Tuning a minibinder against a cyanobacterial DUF1257 protein

The target is a DUF1257 domain-containing protein from Cyanobacteriota. Its binding site is mostly helical, with contributions from strands and loops.

The target sequence, which may be one domain of the protein, is: MSHLSILPTAYTRADLLETALQHEGFDVAKSAVMAPFNGKSHLVDLLANLPDGSPSLGWGLGSDGVITMVGDLQRLARHQSLEARLQRVARRYALLAALESMDCFGSSATMIIESF

The starting design, a 72-residue minibinder, is: MSEELREGETEEERERRVRKGRLFNQIVEVLRQLRDLDEMAERRRGVSSAYLWSRLIRLLRKLQRLLKELRQ

The site has a polar patch at target Q80, E83, Q87, R88 and R91, an alanine-rich stretch at A90, A94, A97 and A98, and a hydrophobic patch at M102, F105, I112, I113 and F116. The binder meets it with two helices and their connecting loop.

Every structure and outcome here is computed by a predictive model rather than measured. Each mutant is made from the best design so far, the incumbent, and compared with it. Substitutions are always in the binder, and target residues are labelled as such.

Predicted affinity after R61->N and L67->V stands far below that of the starting design, which remains the incumbent. Both positions are on the second helix, where R61 only grazes target A10 and L67 rests against target A97. The substitutions remove a positive charge and shorten a hydrophobic side chain, but the mutant cannot be placed reliably on the target, so contacts cannot explain the loss.

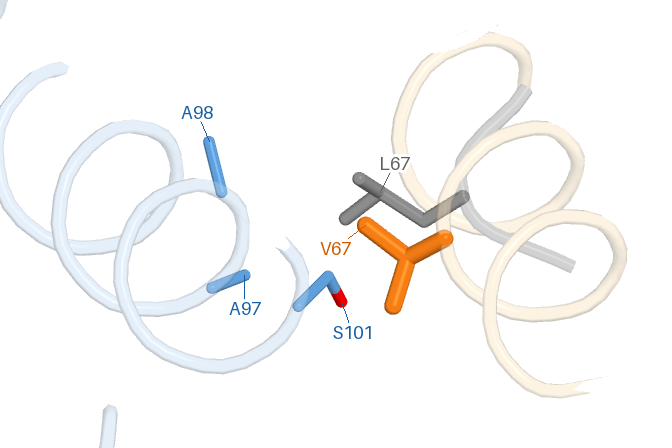
L67->V beside target A97, A98 and S101, with the old side chain gray, the new one orange and target residues blue. Each close-up shows one of several predicted models, with close polar atoms joined by dashes; only those that persist from model to model count as bonds in the text.

On this prediction, R32->K with D38->S would make binding much stronger, and the mutant becomes the incumbent. On the first helix, K32 lies against target F116 as arginine did. D38 touched target R88 and formed a salt bridge with target R91, whereas the smaller serine meets target Q87. Binder E42 also gains contact with target A84. A small neutral residue may fit the polar patch better, though the lysine could share the credit. Evidently a design can give up a salt bridge and still improve.

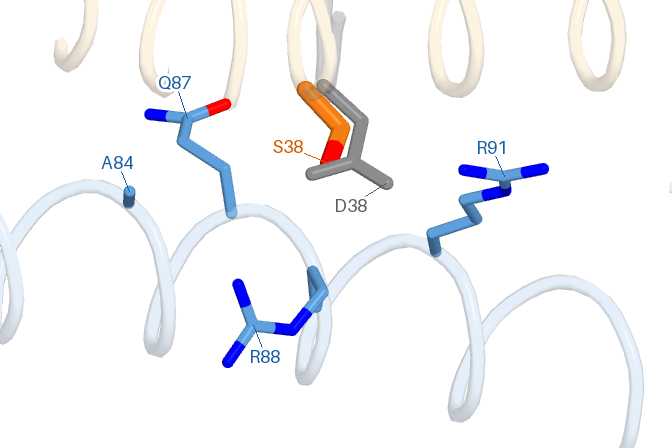
D38->S among target A84, Q87, R88 and R91.

Modelled binding by the S38->E, L67->Y mutant trails far behind the incumbent's. Glutamate restores the salt bridge to target R91, and tyrosine hydrogen-bonds to the backbone of target A94 and A98 while touching A97 and S101. Yet binder A41 and L52 both lose their interactions with target Q87. The larger side chains may shift the helices, making new contacts at the expense of existing ones.

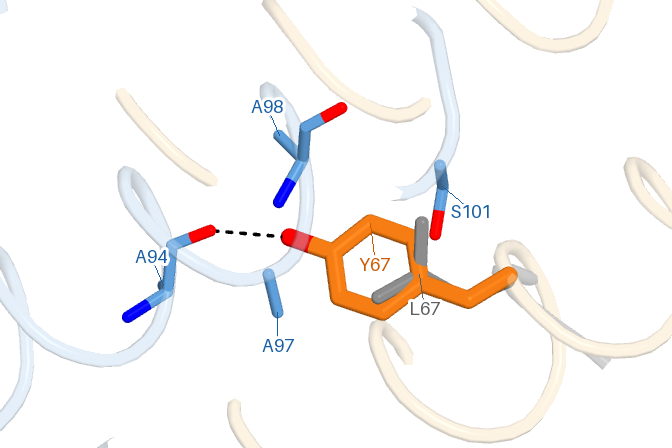
L67->Y with target A94, A97, A98 and S101.

With A41->L and S49->H in place, the target is predicted to be engaged far worse than by the incumbent. A41 sits against target A84 and Q87, and S49 hydrogen-bonds to target E83. No dependable arrangement emerges for the mutant. Both substitutions enlarge small residues that already reach the target, so crowding is a plausible cause.

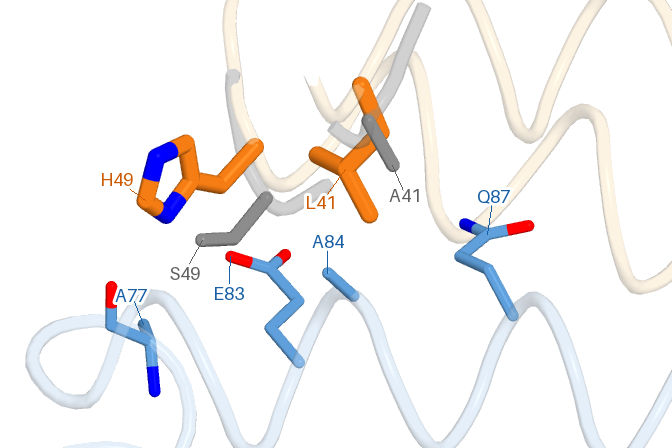
S49->H and A41->L near target A77, E83, A84 and Q87.

The computed affinity of the E42->W, L70->S mutant decreases. Tryptophan lies against target A84 and R88 but cannot keep glutamate's salt bridge to R88. Serine at 70 still touches target F105 but loses S101, while binder L23 and I27 gain contact with target F105. Either the missing charge pair or the reduced hydrophobic surface at 70 could account for the decline.

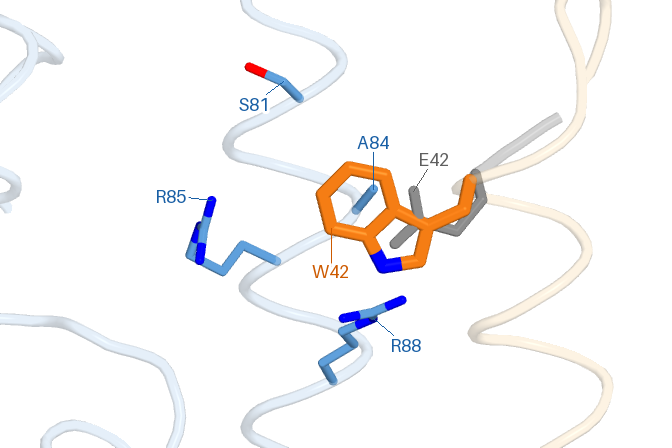
E42->W beside target S81, A84, R85 and R88.

Predicted affinity after M1->H and R35->H stands about level with the incumbent's, and neither substitution is kept. Position 1 has no lasting target contact in either form. H35 retains arginine's contact with target R91 but loses F116, and binder L60 picks up target Y93. The contact between position 35 and target F116 therefore seems dispensable.

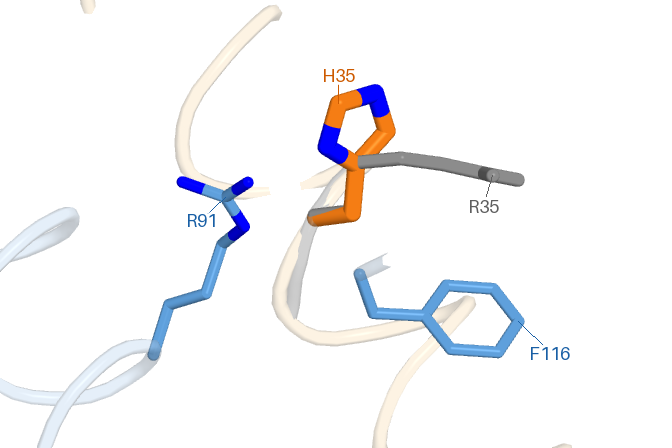
R35->H with target R91 and F116.

Together, A41->Q and S49->G are expected to make binding much weaker. Glycine gives up serine's hydrogen bond to target E83, and Q41 forms one instead. Meanwhile binder S38 loses target Q87, and binder E42 loses target A84. Glutamine may be too bulky for this spot, and glycine's flexibility may loosen the start of the second helix.

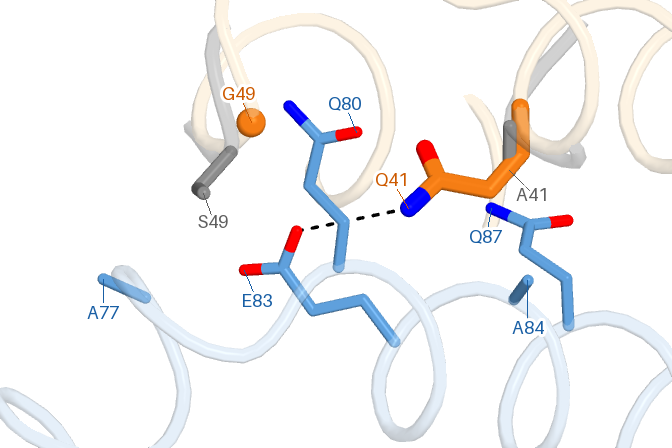
A41->Q and S49->G near target Q80, E83, A84 and Q87.

Predicted binding by the F24->I, S49->R mutant falls far short of the incumbent's. F24 spans target M102, A109, I112 and I113. Isoleucine keeps only M102 of these, touching target F105 and S108 instead. R49 replaces the hydrogen bond to target E83 with a salt bridge, and binder E42 loses target A84. The aromatic ring's reach probably matters, although every mutant that replaces S49 has also fared badly.

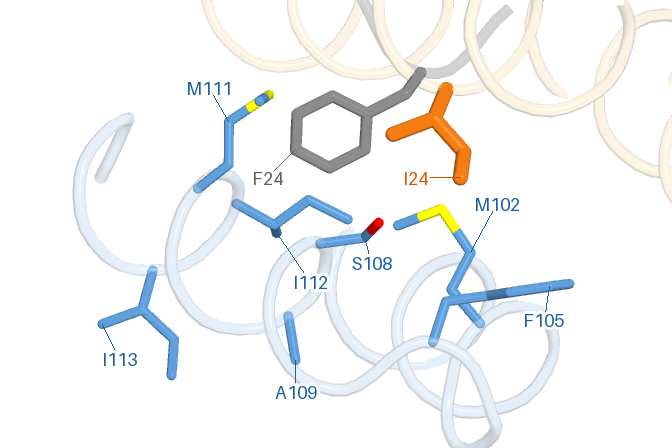
F24->I among target M102, F105, S108, A109, I112 and I113.

With E42->Q and L60->K in place, modelled engagement of the target is far poorer than the incumbent's. The mutant's position on the target is uncertain, leaving only the old contacts to reason from. Glutamine removes the charge that paired with target R88, and lysine puts a charge where leucine lay against target A10 and Y11. Either could be costly, since burying a charge means stripping away its water.

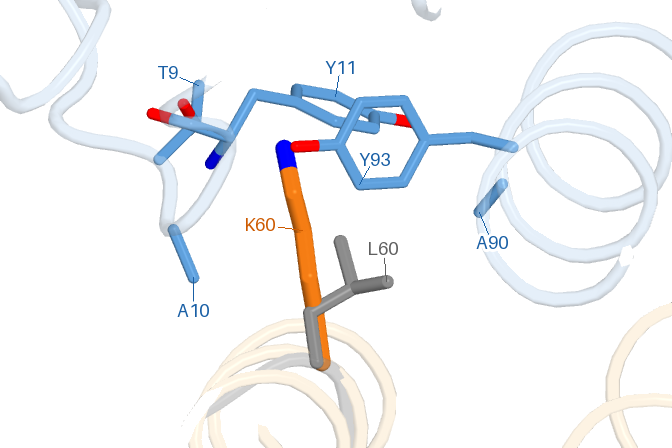
L60->K, laid onto the earlier design's pose, with target T9, A10, Y11, A90 and Y93.

For the V28->W, L63->W mutant, predicted affinity drops sharply. V28 touches target F116 from the first helix, and L63 touches target A94 from the second. The mutant yields no trustworthy complex, perhaps because one or both of these spaces are too tight for tryptophan.

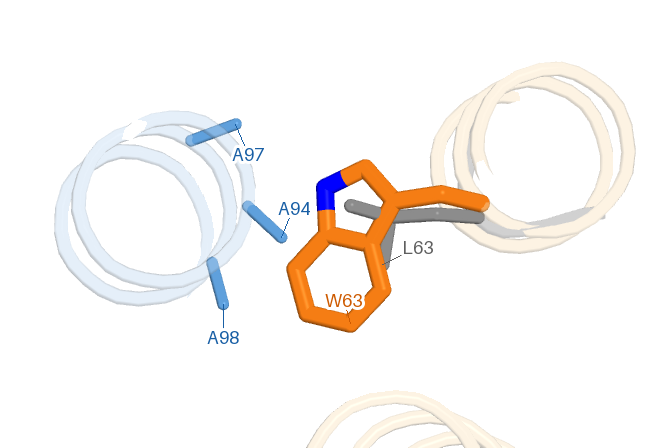
L63->W, laid onto the earlier design's pose, with target A94, A97 and A98.

Computed affinity after K20->L and L70->Y lies far below the incumbent's. K20 and L70 both lean on target F105, and L70 also meets target S101. Leucine and tyrosine look like reasonable partners for a phenylalanine, but the mutant finds no reliable placement, and the contacts leave the reason open.

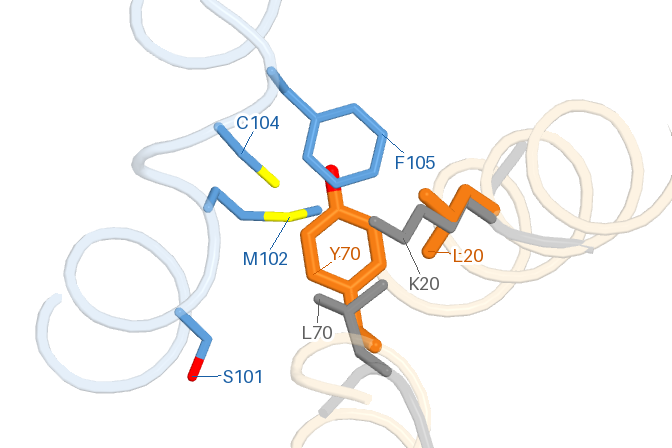
L70->Y and K20->L, laid onto the earlier design's pose, with target S101, M102, C104 and F105.

By this prediction, E42->W with L52->R would weaken binding. W42 touches only target A84, again giving up the salt bridge to target R88. R52 forms a salt bridge with target E83, but its backbone hydrogen bond to target Q87 is gone, as is binder A41's contact with that glutamine. The new charge pair apparently does not make up for these losses.

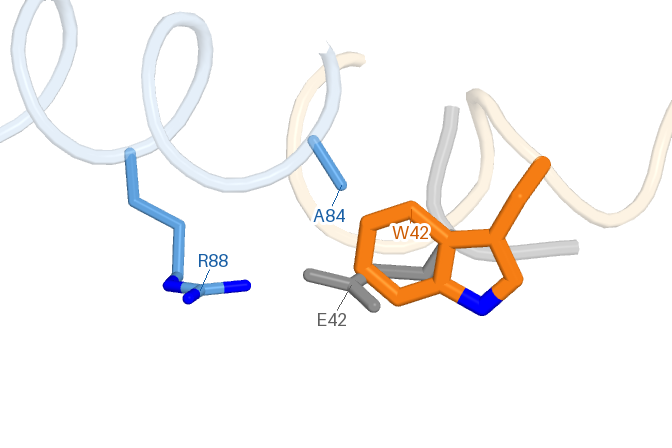
E42->W with target A84 and R88, the old binder laid onto the new pose.

Modelled binding by the L56->Q, L70->F mutant surpasses the incumbent's, and both substitutions are carried forward. Glutamine keeps leucine's contacts with target Q87 and A90 and adds a hydrogen bond to Q87. Phenylalanine stays against target F105 and trades the polar S101 for the hydrophobic M102. Binder L67 gains target A98 and binder R71 hydrogen-bonds to target S101, though binder E42 loses target A84. Each new side chain seems to match its surroundings, amide beside amide and ring beside ring, but their contributions cannot be separated.

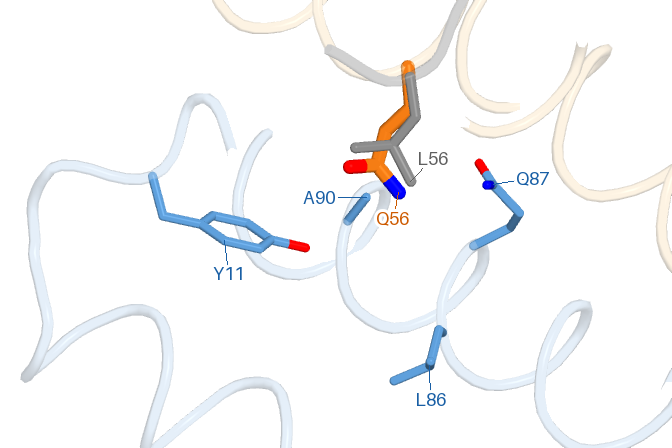
L56->Q among target Y11, L86, Q87 and A90.

With R44->K and L60->Q in place, the target is predicted to be engaged about as well as by the new incumbent, which stays. In the loop, K44 touches target Q80 without arginine's hydrogen bond to its backbone. Q60 keeps target A10, loses Y11 and hydrogen-bonds to the backbone of target A90. Binder Q64 gains a bond to the backbone of target A10, while binder L37's contact and Q56's hydrogen bond with target Q87 disappear. Gains and losses may roughly cancel.

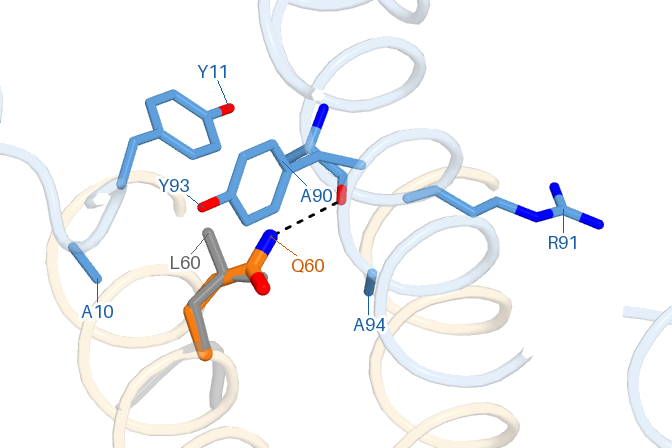
L60->Q with target A10, Y11, A90, R91, Y93 and A94.

The I57->S, L60->W mutant's expected affinity falls steeply. I57 only brushes target P8, T9 and A10, and serine makes no consistent contact. W60 bonds to the backbone of target A10 and reaches target Y93 and A94, while binder L67 and R71 settle against target S101. However, binder L37 loses its contact with target Q87, and binder L52 and Q56 lose their hydrogen bonds to it. The large ring may lever the binder out of its fit around that glutamine.

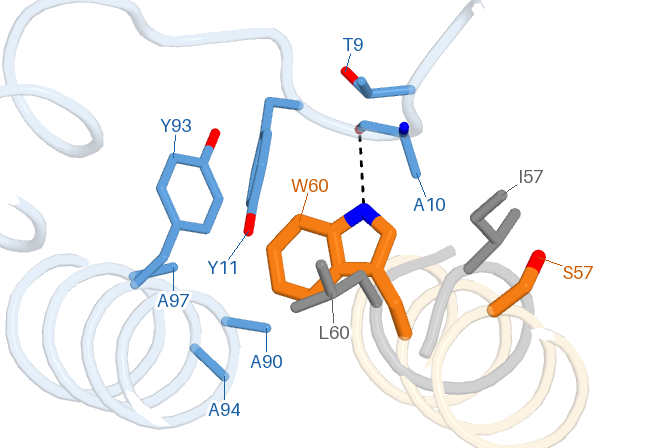
L60->W and I57->S near target T9, A10, Y11, Y93 and A94.

Predicted affinity after R44->T and L67->V is roughly level with the incumbent's, so neither is adopted. T44 hydrogen-bonds to target Q80 through backbone, as binder A41 now does. V67 moves from target A97 and A98 to S101, which binder F70 and R71 also touch. The hydrogen bonds from binder L52 to target Q87 and from binder R71 to target S101 are lost. Valine's tolerance here hints that R61->N caused the first mutant's decline, but the designs differ elsewhere too.

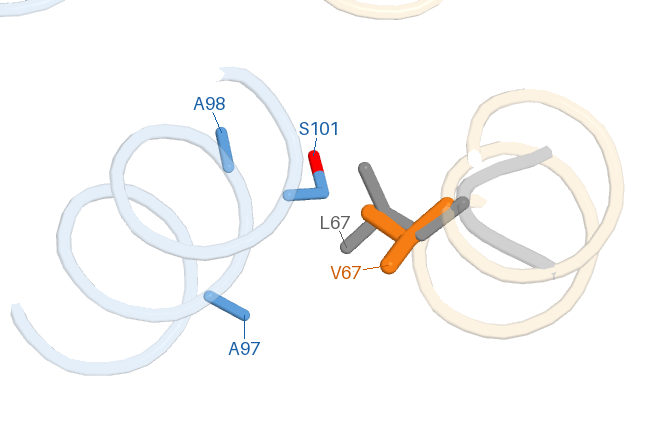
L67->V beside target A97, A98 and S101.

The best design overall carries R32->K, D38->S, L56->Q and L70->F. It is predicted to bind far better than the start, and its interface is modelled with confidence.

Its sequence is: MSEELREGETEEERERRVRKGRLFNQIVEVLKQLRDLSEMAERRRGVSSAYLWSRQIRLLRKLQRLLKEFRQ

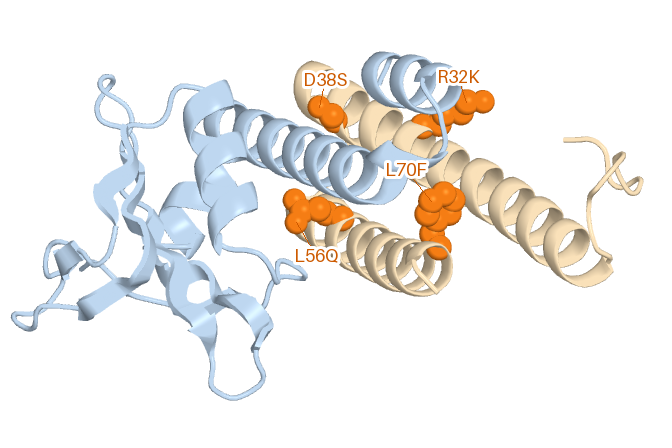
The final complex, with the target pale blue, the binder pale orange and side chains that differ from the start as orange spheres.

Against this target, the predictions favor hydrophobic side chains of the right size along the nonpolar surface. Binder F24 and F70 cover target M102 and F105, with F24 extending to target I112 and I113, and binder V28 and L31 meet target F116. Binder L63 and L67 follow the target's alanines, while binder W53 and L60 cover the strand and loop residues from target L7 to Y11.

At the polar patch, the predictions favor small residues at binder 38, 41 and 49, with serine at 49 bonding to target E83, and glutamate at 42 opposite target R88. Target Q87 appears central, touching binder L37, S38 and A41 and hydrogen-bonding with binder Q56 and the L52 backbone. Binder positions 35 and 44 look more forgiving.

The predictions disfavor designs with tryptophan at 28, 42, 60 or 63, tyrosine at 67 or 70, an acid at 38, lysine at 60, isoleucine at 24, a larger residue at 41 or a replacement for S49. Because the substitutions come in pairs, each of these warnings is an inference. Overall, the predictions favor preserving the fit around target Q87 over adding a salt bridge or a large ring that disturbs it.